# Shaping a helical minibinder against MazF

The mRNA interferase MazF from Actinomycetes presents a chemically mixed site, where leucine, isoleucine and proline lie among acidic side chains and exposed backbone. A binder must cover the hydrophobic groups while finding partners for the polar ones it shields from water. Here a 78-residue helical minibinder takes on that problem.

Target sequence: MVNPRFGEVWNAPSGSVLPGGMLCLIVSSDDFNRIRRQYVIVEVVADQLSGDAIICDLGPIGVALTGAPFTVGSSWFAEAESPLAVLDKPIARRAADQIRAILGP

Starting binder sequence: SELARRIEKVMKELLKQYKEAKDEETKEAAAKGFRMFVRAIKKAKDKKEARRIIEQFKAVRGNAKKLLKLVEEFIKKQ

Predicted starting complex, target first:
């Protein structure tokens, strides 16, 4: 049973090939993920979308769409075995900070 | 699924090449290769095209010059 962690990038939903799969960055905390069995994620795309004002550059892996977070259940990772990558802490924190910035006070 | 595992394997190999790269050309090739592979797979119209893309990227595995050349070929198709 996998438990995606903050800062990990996964190919999900598991088992998807065309066109249903995506790369997603886990931005919810490890405690939230463990307790709720739910994950707040952002899509990671290969190229920056034109006109998208809220994004986070993840380096080689792509660009996180930090302006559009959403919540998924553990079924998204049912067939997965391991993440594609684990982001460096500063990069993961920057993405989370951008998401915090779109929330009201 | 078997196709999804093959796709993930190529993605992981390219990210590993990026992390282990000792020169700028290899690092650039791995990064551009990863992004182009992801774009190409998402645009593939069927499983046959996806398999062809997988084989193209596998054929240039570990060769920065060939990988960059392959990336340039995909860019020209846009």
């Amino acid at each position: 049973m996998v438990n995606p962690r903050f800062g990990e990038v996964w190919n999900a939903p598991s088992g998807s090939v065309l066109p249903g799969g995506m790369l997603c960055l886990i931005v919810s905390s490890d405690d939230f993920n463990r307790i709720r069995r739910q994950y707040v994620i952002v899509e990671v795309v290969a190229d920056q979308l034109s006109g998208d004002a809220i994004i986070c550059d993840l380096g080689p892996i792509g660009v996180a769409l930090t302006g559009a977070p959403f919540t998924v259940g553990s079924s998204w990772f049912a067939e997965a075995e391991s993440p594609l990558a684990v982001l460096d802490k500063p990069i993961a924190r920057r993405a989370a900070d951008q998401i915090r910035a779109i929330l009201g006070p | 699924s078997e196709l999804a595992r093959r796709i993930e394997k190529v993605m992981k190999e390219l990210l590993k090449q990026y992390k282990e790269a000792k020169d700028e050309e290899t690092k650039e090739a791995a990064a551009k290769g990863f992004r182009m592979f992801v774009r190409a797979i998402k645009k593939a119209k069927d499983k046959k095209e996806a398999r062809r893309i997988i084989e193209q990227f596998k054929a240039v595995r570990g060769n920065a010059k060939k990988l960059l050349k392959l990336v340039e070929e995909f860019i020209k198709k846009q």

None of these binders has been made or assayed, and every structure and binding effect is a prediction. Each round alters the working design, the best so far, and is compared with it. Substitutions are always in the binder and carry forward only when predicted binding improves.

## Round 1: A4S, K12I and F34W

In helix 1, A4 grazes target S16 and V17, while K12 hydrogen-bonds to target S82 and packs against L84. F34, in helix 2, rests on target L23 and I61. Introducing all three substitutions sharply decreases predicted affinity, and no reliable complex emerges. Tryptophan may crowd the site and isoleucine cannot supply lysine's hydrogen bond, but the effects cannot be separated.

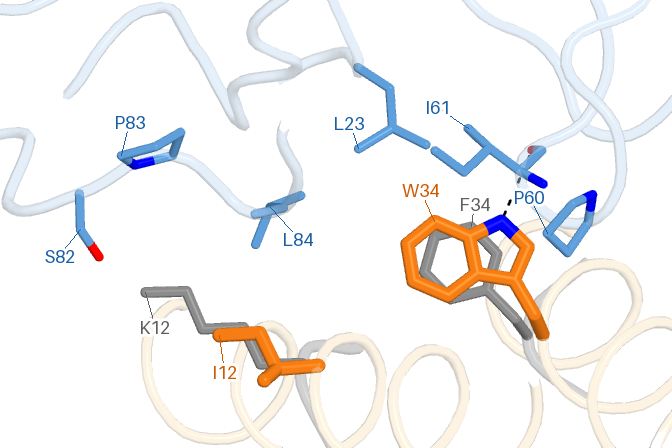
F34W and K12I near target L23, I61, S82 and L84, with old side chains gray, new ones orange and target residues blue. Only one of the repeated predictions is pictured each time, with dashes for its possible hydrogen bonds; the text counts only contacts that most of the models share.

## Round 2: E8D

E8, in helix 1, packs against target N11 and hydrogen-bonds to it. With E8D, the binder is predicted to bind better, and this becomes the working design. The shorter aspartate only brushes target N11 and L84, while binder F34 gains contact with L84. Improved packing nearby may outweigh the lost hydrogen bond.

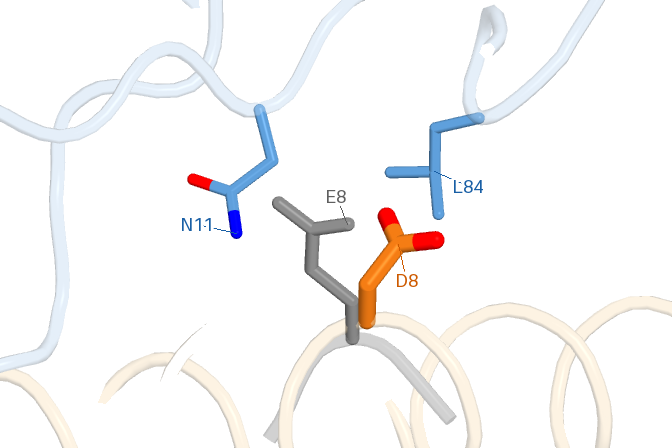
E8D beside target N11 and L84.

## Round 3: A31K

A31, in helix 2, lies against target P60. A31K is probably indistinguishable from the working design in predicted affinity and is set aside. Lysine keeps the same contact, presumably through the hydrocarbon portion of its side chain.

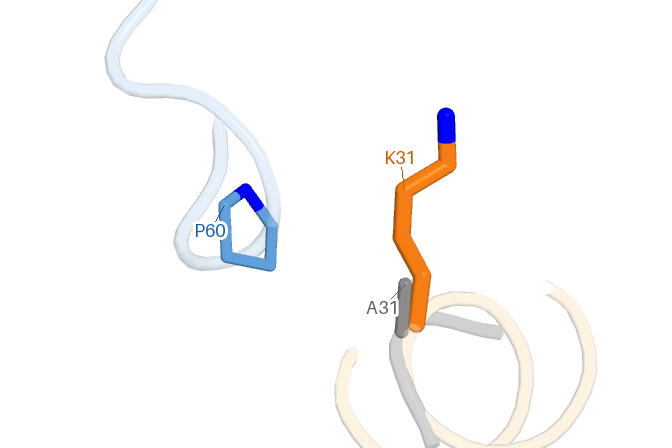
A31K beside target P60.

## Round 4: D8Q, A31K and K48E

D8 lightly touches target N11 and L84, A31 meets target P60, and K48 in helix 3 has no lasting target contact. With these three substitutions, predicted affinity rises, and all enter the working design.

Q8 packs on target L84 and hydrogen-bonds to S82 and to the backbone of S82 and P83. Binder K12 also reaches the P83 backbone, while M11 loses a contact with target N11. K31 stays on target P60, and E48 remains uninvolved. Glutamine's amide, a good partner for backbone groups, is a plausible source of the gain, though D8Q is not tested alone.

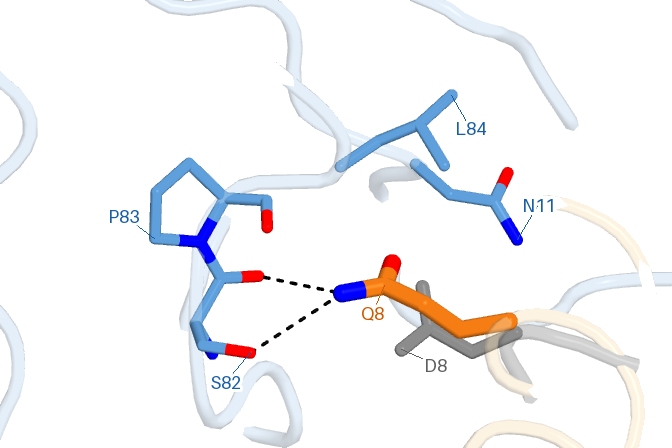
D8Q among target N11, S82, P83 and L84.

## Round 5: S1N, M11L and K45Y

The loop residues S1 and K45 skim target E79 and L18, respectively. M11, in helix 1, packs against target L23 and L84. Introducing the three substitutions greatly decreases predicted affinity, leaving no dependable binding arrangement. Leucine may lack methionine's reach, but either loop change could contribute.

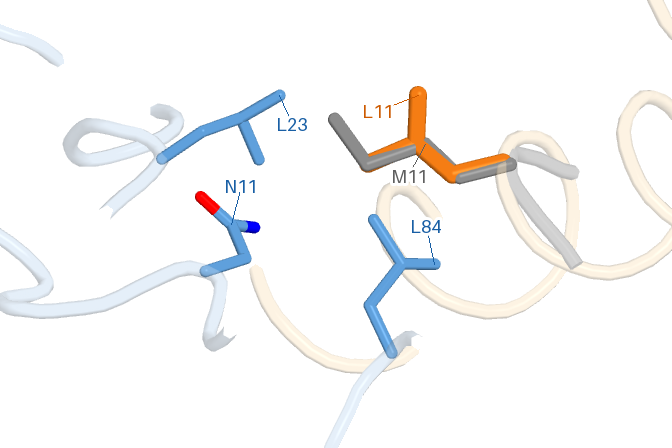
M11L near target N11, L23 and L84.

## Round 6: M11Y

M11 covers target L23 and L84 with a flexible, nonpolar chain. If M11Y is made, the binder is expected to bind better, so tyrosine joins the working design. Its ring keeps both leucine contacts and extends to target N11, while binder I7 and I41 settle against target G20. This broader coverage seems to outweigh the loss of binder K12's hydrogen bonds to target S82 and P83.

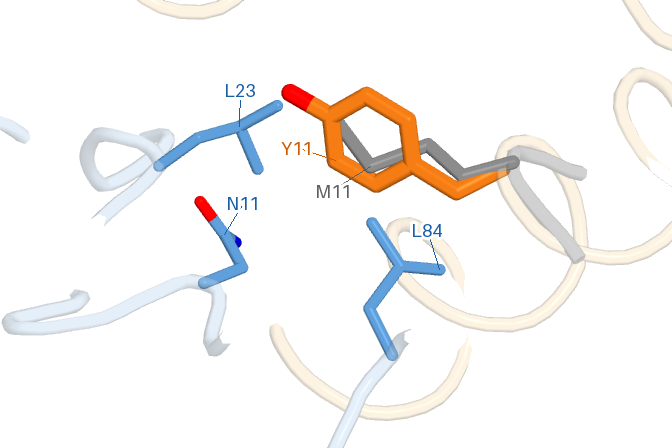
M11Y against target N11, L23 and L84.

## Round 7: L15V

L15, one helical turn beyond Y11, packs on target L84. L15V is predicted to bind far more loosely than the working design, and no credible complex forms in the model. Valine is shorter and less favorable in a helix, so it may both leave a gap and weaken the scaffold.

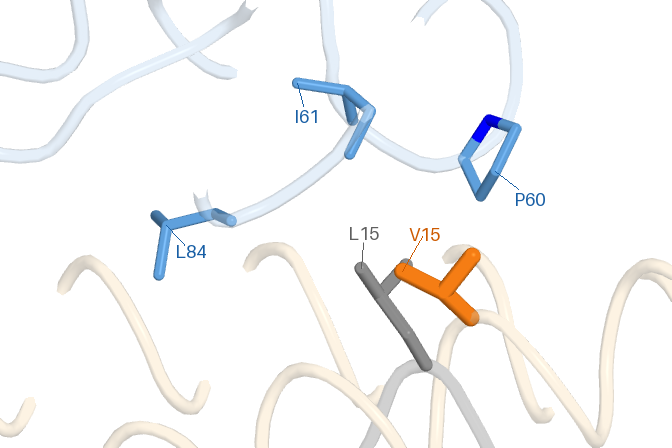
L15V near target P60, I61 and L84.

## Round 8: A4E

A4 now sits at the interface margin, just touching target S14 and E79. When it becomes glutamate, predicted affinity falls steeply. The binder shifts, placing E4 against target S16 and L84. Binder Q8 loses its bond to the target S82 backbone, and Y11 leaves target N11. There may be too little room here for a long, charged residue.

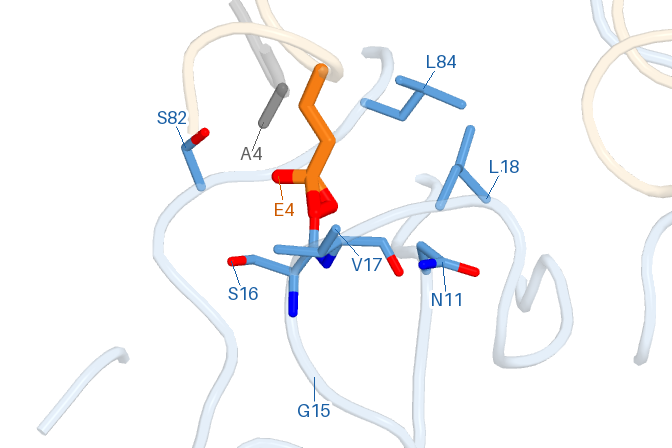
A4E near target S16 and L84, with the old binder overlaid on the new pose.

## Round 9: Q8K, R39D and K42Q

Q8 bonds to the backbone of target S82 and P83. In helix 2, R39 packs on target A46 and forms a salt bridge with D47, while K42 pairs with target E43. Introducing these substitutions markedly decreases predicted affinity, with no trustworthy placement of the binder. Removing both positive partners and putting an acid near target D47 is a likely cost, although no single change is isolated.

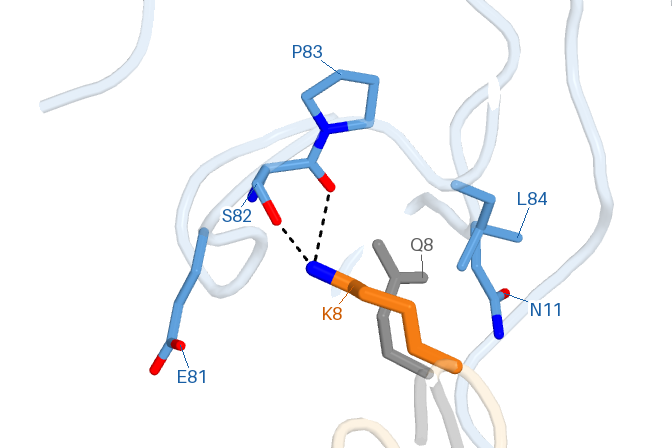
Q8K near target N11, E81, S82, P83 and L84.

## Round 10: Y11L

Y11 spans target N11, L23 and L84. With Y11L, the binder is predicted to bind much worse. Leucine retains only the L84 contact. Binder L15 gains target P60 and I61, and R35 gains a salt bridge to target D57, apparently without compensating. Hydrophobicity alone seems insufficient at position 11.

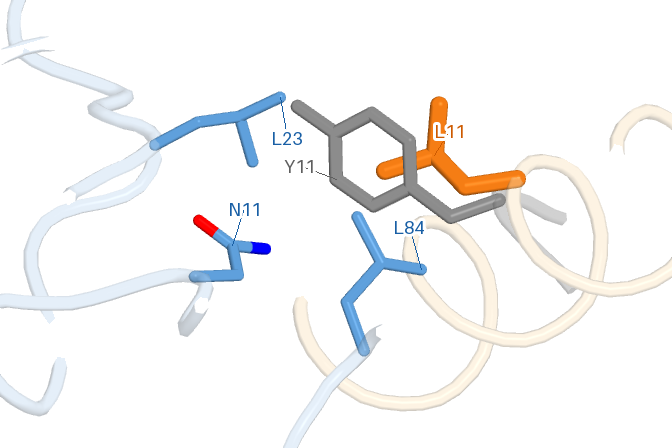
Y11L beside target N11, L23 and L84.

## Round 11: Q8N

Q8 rests on target L84 while bonding to the S82 and P83 backbone. Q8N, which shortens it by one methylene, is predicted to bind far more weakly. Asparagine bonds to the backbone of target L84 instead, the binder shifts, and its Y11 loses target N11 and L23. The amide probably needs glutamine's length to reach its partners without displacing the helix.

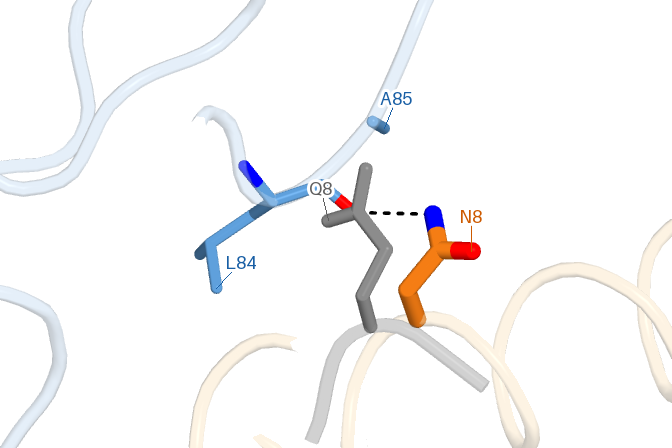
Q8N near target L84 and A85, with the old binder overlaid on the new pose.

## Round 12: L3K, R39M and D46M

L3 in helix 1 and D46 in a loop both graze target P19, while R39 engages target A46 and D47. Through these three changes, predicted affinity drops heavily. The binder adopts a different pose, with M39 on target P19 and neither K3 nor M46 in stable contact. Losing the salt bridge may free the binder to move, but the other substitutions could share responsibility.

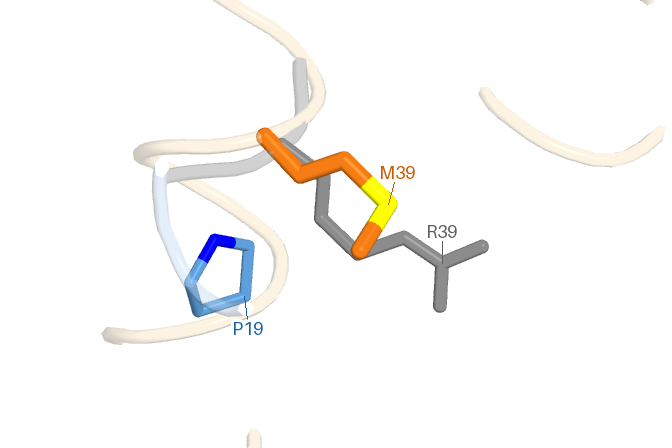
R39M near target P19, with the old binder overlaid on the new pose.

## Round 13: Q8E

Q8 presents a neutral amide to the backbone of target S82 and P83. Introducing the similarly sized glutamate greatly decreases predicted affinity. E8 still bonds to target S82 and packs on L84, but loses the P83 bond and lies close to the negatively charged E81. Binder F34 also leaves target L84. Repulsion and the loss of the amide's hydrogen-bond donor are likely causes.

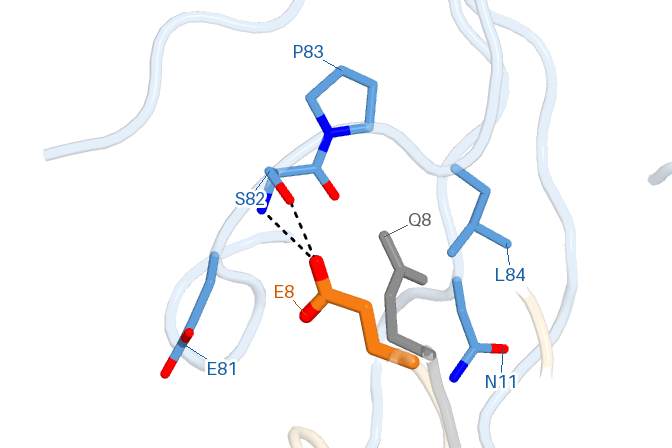
Q8E among target N11, E81, S82, P83 and L84.

## Round 14: Y11Q

Y11 lays its ring across target N11, L23 and L84. If Y11Q is made, the binder is expected to bind about equally well, so tyrosine stays. Q11 keeps target L84 and hydrogen-bonds to target N11, as binder Q8 now does too. Binder L3 and A4 gain contacts with target L18 and P19, while F34 loses target L23. Polar bonding appears able to replace some aromatic packing: both tyrosine and glutamine reach target N11, which leucine does not.

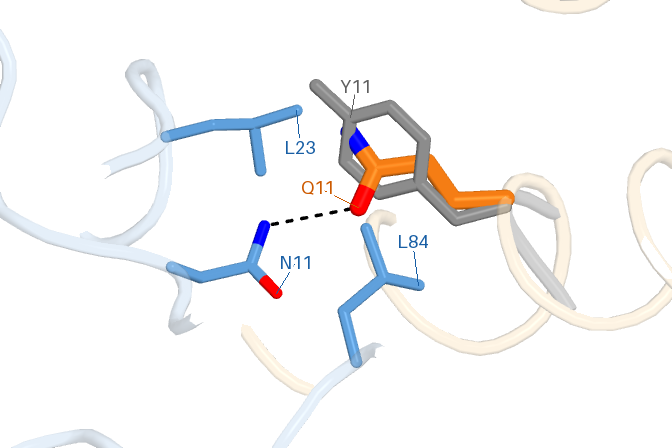
Y11Q beside target N11, L23 and L84.

## Round 15: R35L

R35, in helix 2, packs on target A46 and hydrogen-bonds to the backbone of A46, G59 and P60. R35L is predicted to bind far more loosely, with no convincing docked structure. Arginine can donate to several carbonyls at once, whereas a leucine side chain donates to none, so an anchor is probably lost.

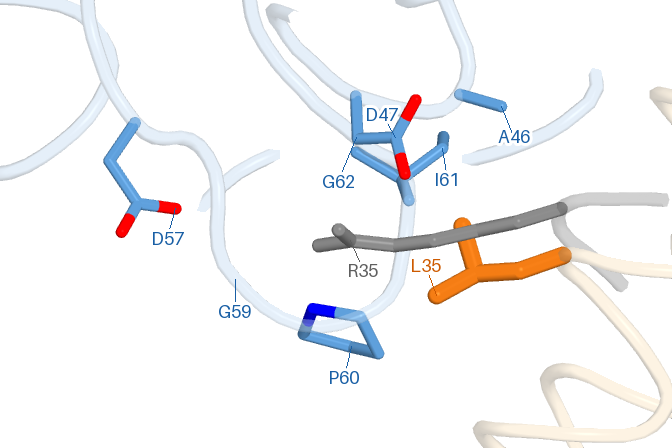
R35L near target A46, D47, D57, G59 and P60.

## Round 16: F34H

F34 packs against target L23, I61 and L84. With histidine in its place, predicted affinity falls sharply. H34 keeps only the I61 contact, and binder R35 loses its bond to the target P60 backbone while gaining a salt bridge to D57. The smaller, more polar ring seems poorly matched to this hydrophobic patch.

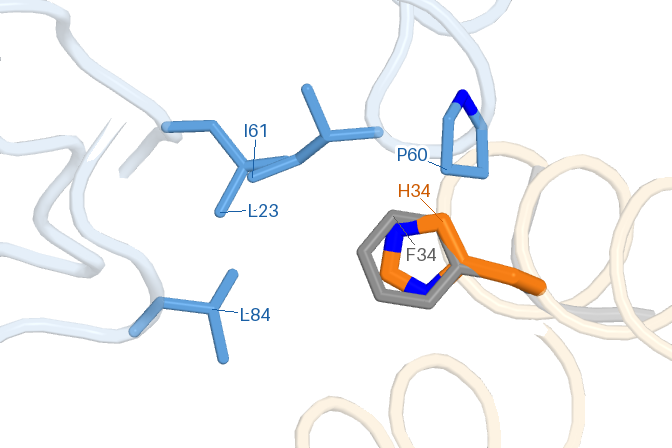
F34H near target L23, P60, I61 and L84.

## Round 17: D46W

Binder D46, in the loop after helix 2, makes only glancing contact with target P19. Introducing D46W strongly decreases predicted affinity. Tryptophan finds no steady partner, yet the binder shifts, its Q8 losing the target S82 backbone and its Y11 losing target N11. The local contacts do not explain this movement.

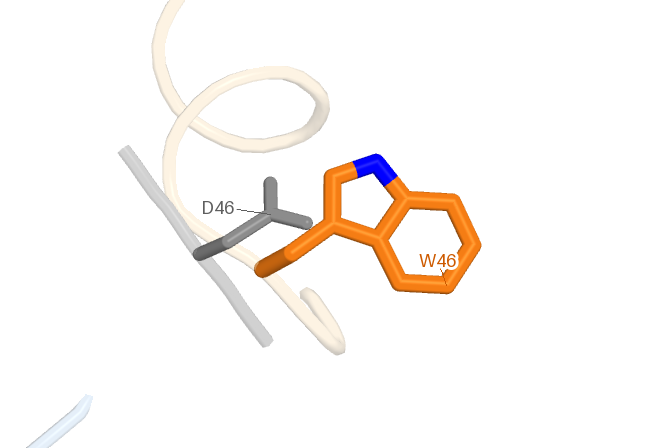
D46W, with the old binder overlaid on the new pose and no target residue close enough to draw.

## The resulting design

The best design is the one from round 6, carrying E8Q, M11Y, A31K and K48E relative to the start. It is predicted to bind far better than the starting binder, with a confidently modelled interface.

Final binder sequence: SELARRIQKVYKELLKQYKEAKDEETKEAAKKGFRMFVRAIKKAKDKEEARRIIEQFKAVRGNAKKLLKLVEEFIKKQ

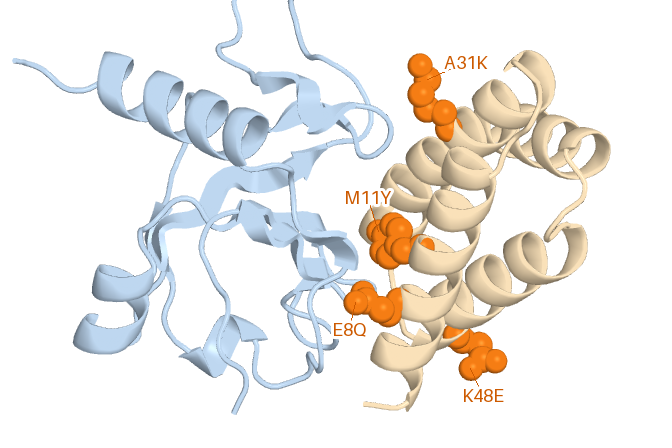
The final complex, with the target pale blue, the binder pale orange and side chains that differ from the start as orange spheres.

## What MazF asks of a binder

The predictions favor covering target L23, I61 and L84 with phenylalanine at binder position 34, supported by leucine at 15. Position 11 suits a side chain that reaches both target N11 and L84, whether tyrosine or glutamine. Position 8 does best with glutamine, long and neutral, facing the target S82 and P83 backbone.

Along helix 2, the models favor arginine at 35 for the backbone of target A46, G59 and P60. Binder R39 and K42 complement target D47 and E43, though they are altered only alongside other residues. Position 31 accepts alanine or lysine.

The predictions disfavor asparagine or glutamate in place of Q8, leucine at 11 or 35, valine at 15 and histidine at 34. Even the margins call for care, since glutamate at 4 and tryptophan at 46 each displace the modelled binder from its central contacts.